Designing a nanobody against a PilZ domain protein, one variant at a time

The target is a PilZ domain-containing protein from Hydrogenovibrio, possibly just one domain of the full protein.

Target sequence: MLFNNPSVHTERAARVRGQTVTVDAVLTEISISGVVVISPKRASIGTRVEVFFEIPAKGYFRELSTTGFVEHFHSADNGFLLGIRFEDVPDEIKDYIQDFIDYKERLHQLGKKTHHKPDNS

Starting nanobody, with residues numbered sequentially along the chain shown: QVQLQESGGGLVAAGGSLRLSCAASGNFDSRFVFGWYRQAPGKERELVASIGVLGLAKYADSVKGRFTISRDNAKNTVYLAMASLKPEDTAVYYCAAGLLRIGGILLTNPSSYDYWGQGTQVTVSS

Modelled complex:
Amino acid sequence: MLFNNPSVHTERAARVRGQTVTVDAVLTEISISGVVVISPKRASIGTRVEVFFEIPAKGYFRELSTTGFVEHFHSADNGFLLGIRFEDVPDEIKDYIQDFIDYKERLHQLGKKTHHKPDNS
Amino acid sequence: QVQLQESGGGLVAAGGSLRLSCAASGNFDSRFVFGWYRQAPGKERELVASIGVLGLAKYADSVKGRFTISRDNAKNTVYLAMASLKPEDTAVYYCAAGLLRIGGILLTNPSSYDYWGQGTQVTVSS
């Protein structure tokens, strides 16, 4: 669960663009309401950011751009964990994110049935 | 308003190499994504390579392992390094750019690209 919605864990390239700084980050969790990233730089709660990431959705790899606000941050061994709640996400983008979540859930269920390594990507 | 100018095309022997450049000018935004397309006589325009805001590259199966797309955001320039060239690579090569806005972009769809260069001819002799 992320921001009261079903979420999946992943490890994908991301970029976070603030007003003065843009950093390369790692997307680690996604729901239709937000993301978690590992960032080399901290950000204050309430900071408005643009987030770029790529997911497979509806048959294609889709590069997506969303805006949101930092709601959580924590120090971690490899940077700063930022929880970013989306603002005003278009329905099309929610559909792409939901399709990615459904895909990852199908792979997880297949892994349970076949008793092979979990798919964390 | 973005203008794209390709360079580096020409005639090369099979097995040879070329490096195409695409200079972007005008109202440039760091959210631009780029693609290289090609069109041979009598064929439809096809994607060769694309590169997104994140620097992640995609390639057509026919060029994987031989071609490399890259971008230099400081110079507003995109490159296509082509190696082990074959006569089948003979085509006009087009640089394309699209703006990634709130929403998304499909790098493999030519309608995603708002700006196109004039093209540069690549001819690979047998």

The structures and every verdict on binding here come from computation, not from laboratory measurement.

Variant 1. Q: I'm curious, and would appreciate your insight, about whether R31W leaves the target bound more firmly than the current lead, here the starting design, does. A: No, less firmly, according to the prediction, so R31 stays. This CDR1 arginine forms a salt bridge with the target's E50 and rests against the target's F52, though it also sits near a like charge, the target's R17. The model gives no reliable placement for W31, so its new contacts can't be read. A plausible reason for the drop is that tryptophan is aromatic but uncharged, and so cannot replace the salt bridge to E50.

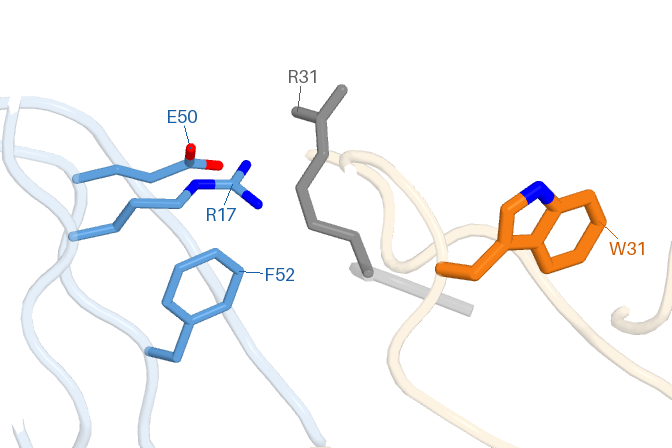
R31W in close-up, with the old side chain gray, the new one orange and the target's R17, E50 and F52 blue. Dashes in these pictures mark polar contacts in a single prediction; a bond that most other predictions lack is treated as absent in the text.

Variant 2. Q: Does combining L54D with L100M improve binding to the target? A: No, it is predicted to make binding much worse, and neither mutation is kept. In CDR2, L54 lies against the target's A13, A14, R15, F52 and F53, and its backbone hydrogen-bonds to the target's E63. In CDR3, L100 covers parts of the target's F52, E63 and S65. The variant's pose is too uncertain to show what replaces these contacts. L54D probably hurts, since it puts a negative charge among greasy residues and close to the acidic E63, but the pair was tested together, so the blame can't be divided.

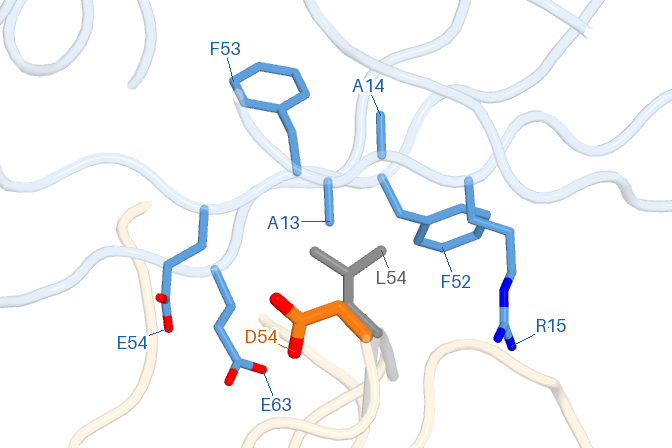
L54D in close-up, beside the target's A13, A14, R15, F52, F53, E54 and E63.

Variant 3. Q: Predict the consequence of G103L for target engagement. A: Probably weaker engagement, so the current lead keeps its glycine. G103 is in CDR3, where its backbone pairs with the backbone of the target's S65. No dependable pose emerges for L103, so whether that hydrogen bond survives is unknown. Glycine has no side chain, and the likeliest problem is that leucine's bulk doesn't fit where the two backbones run so close.

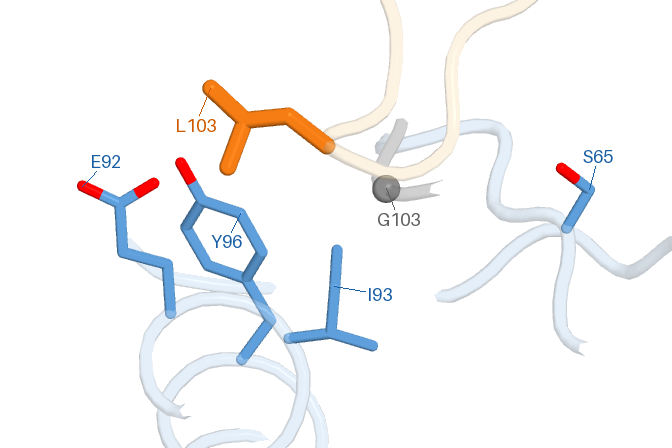
G103L in close-up, near the target's S65, E92, I93 and Y96.

Variant 4. Q: Is K58N an upgrade over the current lead for binding? A: No, it's a predicted downgrade, and K58 remains. This CDR2 lysine makes a salt bridge with the target's E54 and lies along the target's F61. Where N58 would settle is unclear from the model. Asparagine is shorter and carries no charge, so it probably gives up the attraction to E54 and covers less of F61.

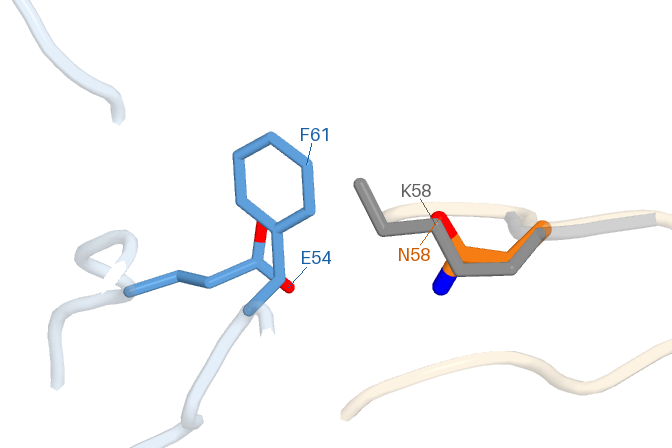
K58N laid onto the earlier design's pose, with the target's E54 and F61.

Variant 5. Q: I'd welcome your insight: do R31H and L100F together leave the target bound more firmly than the current lead does? A: No, less firmly, by the model's estimate, and both mutations are dropped. R31 in CDR1 brings the salt bridge to the target's E50 and contact with the target's F52. L100 in CDR3 also touches F52, along with the target's E63 and S65. The new side chains have no trustworthy positions. Histidine is usually mostly uncharged at neutral pH, so a weaker pull on E50 is a reasonable guess, but the contribution of L100F can't be separated from it.

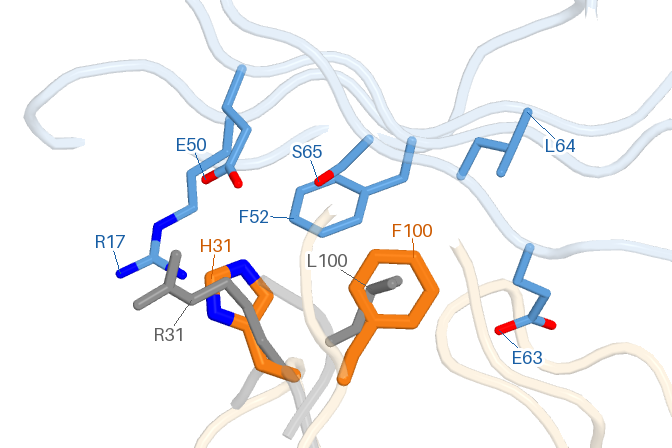
R31H and L100F in close-up, with the target's R17, E50, F52, E63, L64 and S65.

Variant 6. Q: Does pairing V33F with G52A improve binding to the target? A: No, it is expected to make binding worse, so V33 and G52 both stay. V33 is in CDR1 and G52 in CDR2, and each only grazes the target's E63. The prediction doesn't settle on a pose for the pair. With so little contact to lose, the old interface doesn't explain the result well; both mutations add bulk, which may disturb the neighboring loops, but that is only a guess.

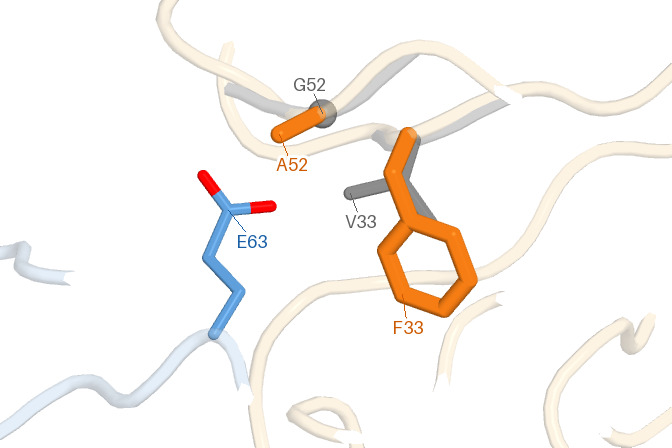
V33F and G52A laid onto the earlier design's pose, near the target's E63.

Variant 7. Q: Predict the consequence of G103D for target engagement. A: Probably weaker engagement, and the glycine is retained. As before, G103 in CDR3 contributes a backbone-to-backbone hydrogen bond with the target's S65. The model can't place D103 with any certainty. Like the leucine tried here earlier, aspartate adds a side chain where glycine has none, so lack of room is a reason that would fit both results.

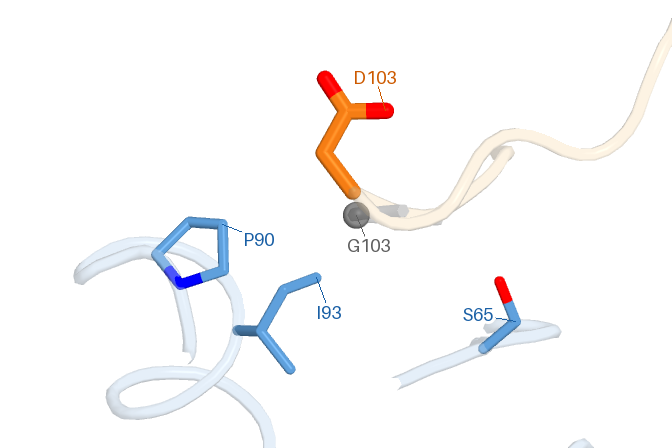
G103D in close-up, near the target's S65, P90 and I93.

Variant 8. Q: Is L54Y plus K58Y an upgrade over the current lead for binding? A: No, the prediction calls it a downgrade, and both CDR2 residues are left alone. L54 nestles against the target's A13, A14, R15, F52 and F53, while K58 pairs its charge with the target's E54 and lies against the target's F61. The tyrosines' contacts remain unresolved. Tyrosine at 58 has no positive charge for E54, and tyrosine at 54 is larger than the leucine it replaces; either could be responsible, and the pair doesn't say which.

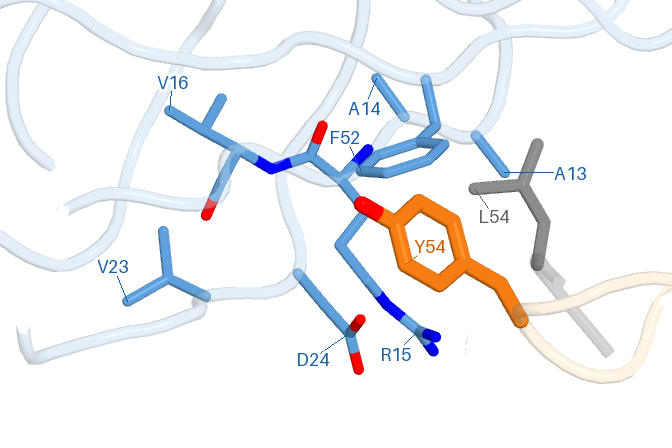
L54Y laid onto the earlier design's pose, with the target's A13, A14, R15, V16, V23, D24 and F52.

Variant 9. Q: I'm curious whether D29E together with S30D leaves the target bound more firmly than the current lead does; what would you expect? A: More firmly, according to the prediction, and both mutations are carried forward. In CDR1, D29 had a salt bridge with the target's R17, while S30 made only slight contact with it. Now E29 has no steady contact and D30 holds the salt bridge instead. The negative charge facing R17 is thus kept but moved by one position, which may suit this spot better. Some contacts are lost: R31 no longer rests on the target's F52, nor I102 on the target's T66. The two mutations came together, so neither earns the credit alone.

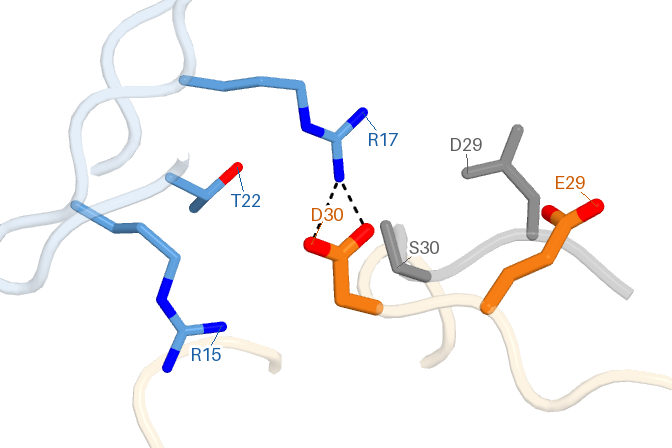
D29E and S30D in close-up, with the target's R15, R17 and T22.

Variant 10. Q: Does adding L56F and I105V improve binding to the target? A: No, it is predicted to make binding far worse, so the current lead, with E29 and D30, stands. L56 in CDR2 lies against the target's E54, and I105 in CDR3 shares a backbone-to-backbone hydrogen bond with the target's E63. The variant has no dependable pose. Phenylalanine is bulkier than leucine and valine a little smaller than isoleucine, yet the known contacts don't really account for so large a drop.

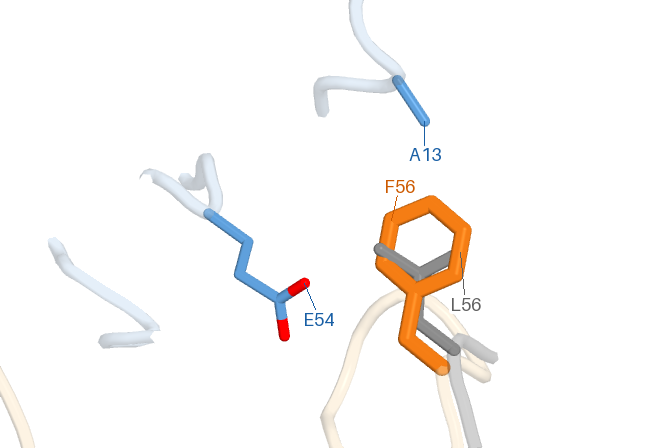
L56F in close-up, with the target's A13 and E54.

Variant 11. Q: Predict the consequence of V53R and G103N for target engagement. A: Probably much weaker engagement, and neither mutation is adopted. V53 in CDR2 touches the target's F52 and E63, and its backbone hydrogen-bonds to the target's R15 and E63. G103 in CDR3 now makes only light contact with the target's L64, E92, I93 and Y96. The model leaves both replacements without a clear position. Arginine at 53 would bring a long, positively charged side chain close to the positively charged R15, a likely but unproven source of trouble, since G103N changed at the same time.

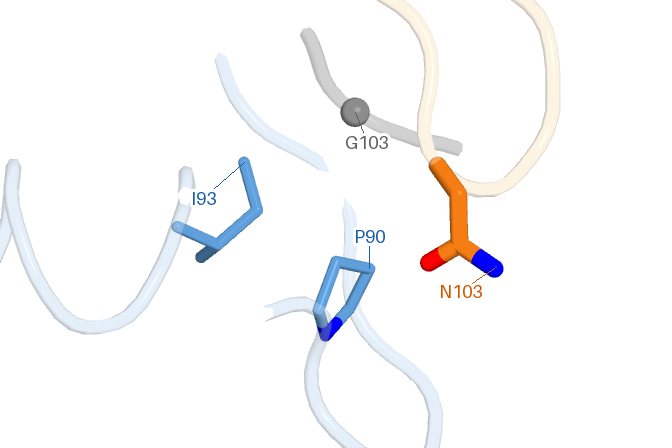
G103N laid onto the earlier design's pose, near the target's P90 and I93.

Variant 12. Q: Is G52D with G103E an upgrade over the current lead for binding? A: No, it's a steep downgrade by prediction, and both glycines are kept. G52 in CDR2 sits lightly beside the target's E63, and G103 in CDR3 lies near the target's L64, E92, I93 and Y96. No convincing pose is found for the variant. Each mutation adds a negative charge near a target glutamate, E63 or E92, so repulsion is a sensible inference, though it can't be assigned to one mutation.

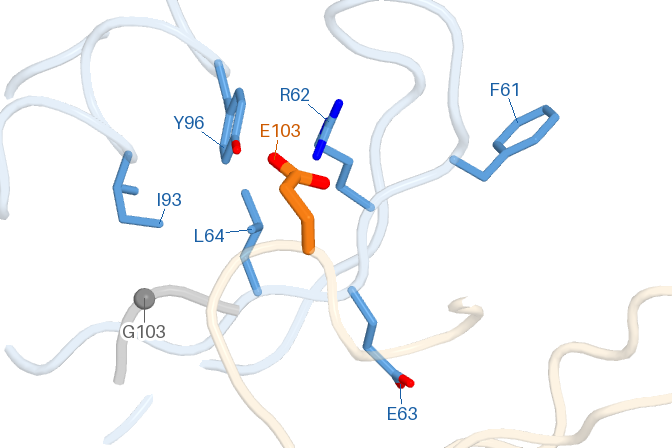
G103E laid onto the earlier design's pose, with the target's F61, R62, E63, L64, I93 and Y96.

Variant 13. Q: Would L100T leave the target bound more firmly than the current lead does? I'd appreciate your insight. A: No, far less firmly, the prediction says, and L100 stays. This CDR3 leucine lies against the target's F52 and E63. What T100 touches can't be told from the model. Threonine is smaller and more polar, so it probably covers the aromatic F52 poorly. Because this mutation was made alone, the large predicted loss belongs to position 100.

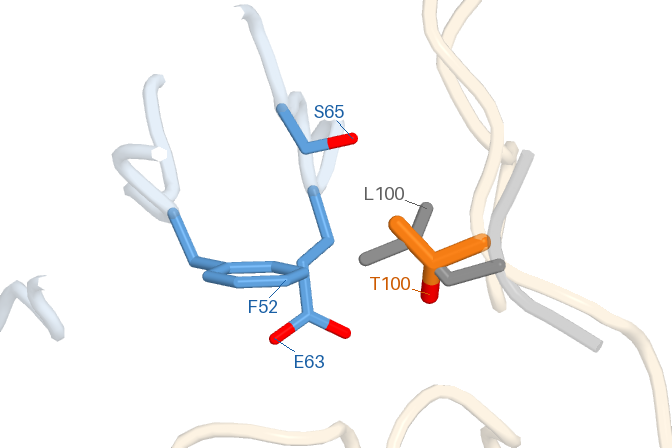
L100T in close-up, with the target's F52, E63 and S65.

Variant 14. Q: Does G52I plus I102T improve binding to the target? A: No, the model expects much worse binding, and the current lead is unchanged. G52 in CDR2 is only in light contact with the target's E63, while I102 in CDR3 rests on the target's P90. The new contacts are undetermined. Isoleucine adds considerable bulk at 52 and threonine gives up greasy surface at 102, but nothing here shows which matters more.

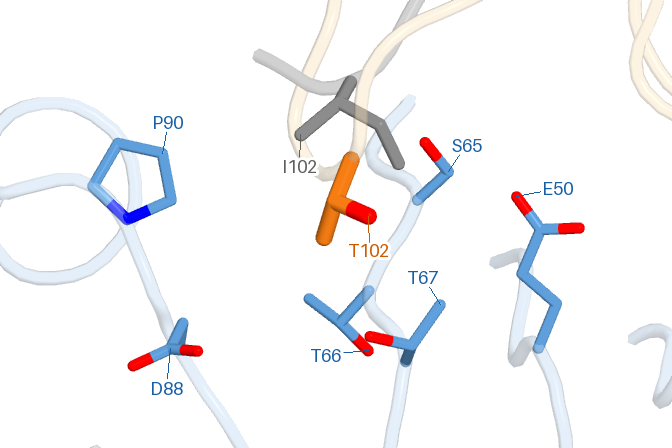
I102T in close-up, with the target's E50, S65, T66, T67, D88 and P90.

Variant 15. Q: Predict the consequence of I102N for target engagement. A: Probably stronger engagement, so N102 joins the current lead. In CDR3, I102 rested on the target's P90. N102 instead hydrogen-bonds to the target's T66, and its backbone does the same with the target's S65. A polar side chain plausibly suits this polar stretch better than a greasy one. Elsewhere, R31 regains the target's F52, L54 reaches the target's E54 and G103 recovers its backbone pairing with S65, while K58 lets go of the target's F61. Since I102N was made alone, the gain is its own; the earlier polar choice, I102T, was tested only alongside G52I.

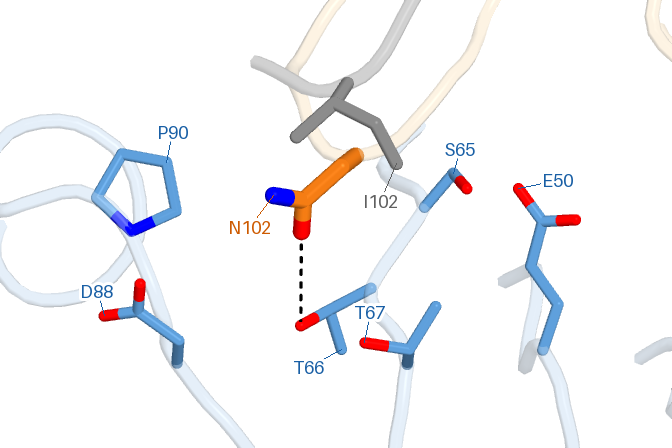
I102N in close-up, with the target's E50, S65, T66, T67, D88 and P90.

Variant 16. Q: Is L54A with L106G an upgrade over the current lead for binding? A: Yes, it's a predicted upgrade, and both mutations are carried forward. In CDR2, L54 had broad contact with the target, from A13 to E63. A54 keeps less, touching the target's R15 and F52, with a backbone hydrogen bond to R15. In CDR3, L106 lay against the target's Y60, and G106 only skims Y60, F61 and R62. The whole pose shifts: R31 gains a hydrogen bond to the target's S65 and L56 reaches the target's A13 and F53, but D30 loses its salt bridge with the target's R17, R31 leaves F52 and V53 loses its backbone bond to R15. Two smaller side chains may let the nanobody settle differently, though the pair can't show which one matters.

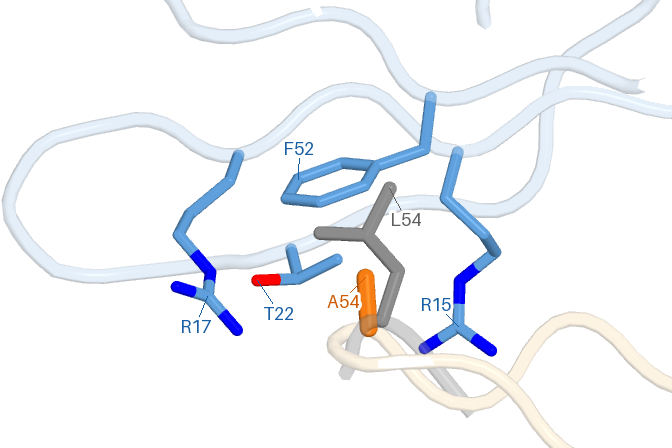
L54A, with the old binder laid onto the new pose, near the target's R15, R17, T22 and F52.

Variant 17. Q: I'm curious, and would value your insight, about whether R31L and G106V leave the target bound more firmly than the current lead does. A: No, far less firmly, by prediction, and both are rejected. R31 in CDR1 holds the salt bridge with the target's E50 and a hydrogen bond to the target's S65, while G106 in CDR3 has only light contact with the target's Y60, F61 and R62. The variant's own contacts are not resolved. Leucine can make neither the salt bridge nor the side-chain hydrogen bond, a probable part of the loss, but valine's added bulk at 106 may contribute too.

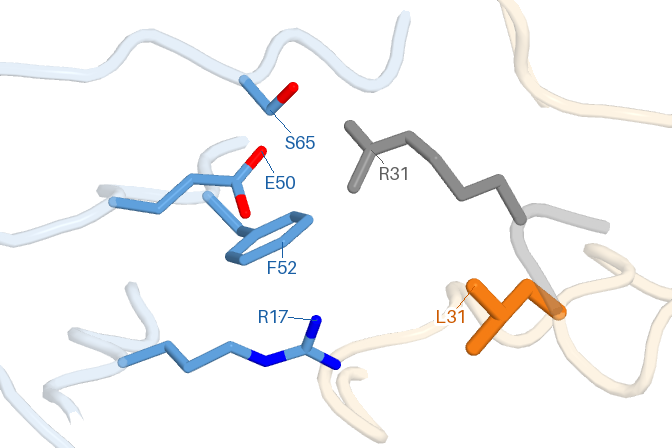
R31L laid onto the earlier design's pose, with the target's R17, E50, F52 and S65.

The best design overall is the one reached at variant 16, carrying D29E, S30D, L54A, I102N and L106G. It is predicted to bind far better than the starting nanobody.

Final sequence: QVQLQESGGGLVAAGGSLRLSCAASGNFEDRFVFGWYRQAPGKERELVASIGVAGLAKYADSVKGRFTISRDNAKNTVYLAMASLKPEDTAVYYCAAGLLRNGGIGLTNPSSYDYWGQGTQVTVSS

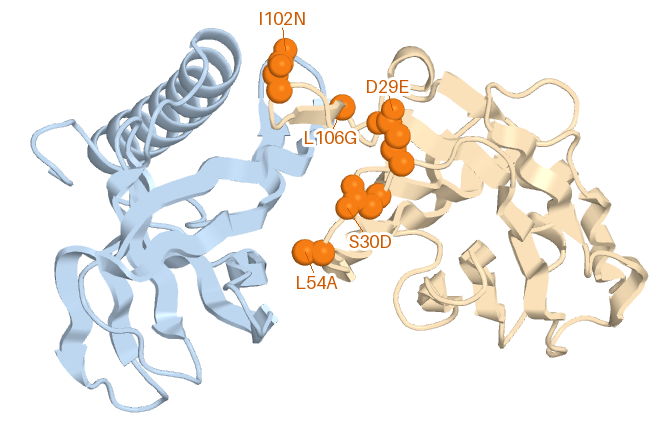
The whole final complex, with the target pale blue, the binder pale orange and the side chains that differ from the start shown as orange spheres.

What does this target want from a binder? The predictions favor a positive charge at position 31, facing the target's E50. Tryptophan alone fell short there, and histidine and leucine did so in pairs. They also favor leucine at 100, against the target's F52 and E63: threonine alone was much worse, and methionine and phenylalanine came only in losing pairs.

Position 103 looks best as glycine, close to the target's S65. Leucine and aspartate each failed alone, and asparagine and glutamate failed in company. At 102, asparagine is favored for its polar contacts with S65 and T66. At 54, small and nonpolar alanine appears in a winning pair, while aspartate and tyrosine appear in losing ones. Glycine at 106 shares that same winning pair, so its own value is uncertain.

Lysine at 58 is worth keeping, since asparagine alone was worse, although in the final model it rests on the target's F61 without the original salt bridge to E54. V53, L56 and I105 also carry contacts in the final model, but their replacements were tested only in pairs. E29 and D30 belong to a winning pair too, yet the salt bridge from D30 to the target's R17 is missing from the final pose, so their lasting role is unclear.

As for what to avoid, the predictions advise against side chains at 103 and against losing the charge at 31. They also urge caution with new negative charge near the target's E54 and E63, and with added bulk at 52, though the evidence for both comes only from paired mutations.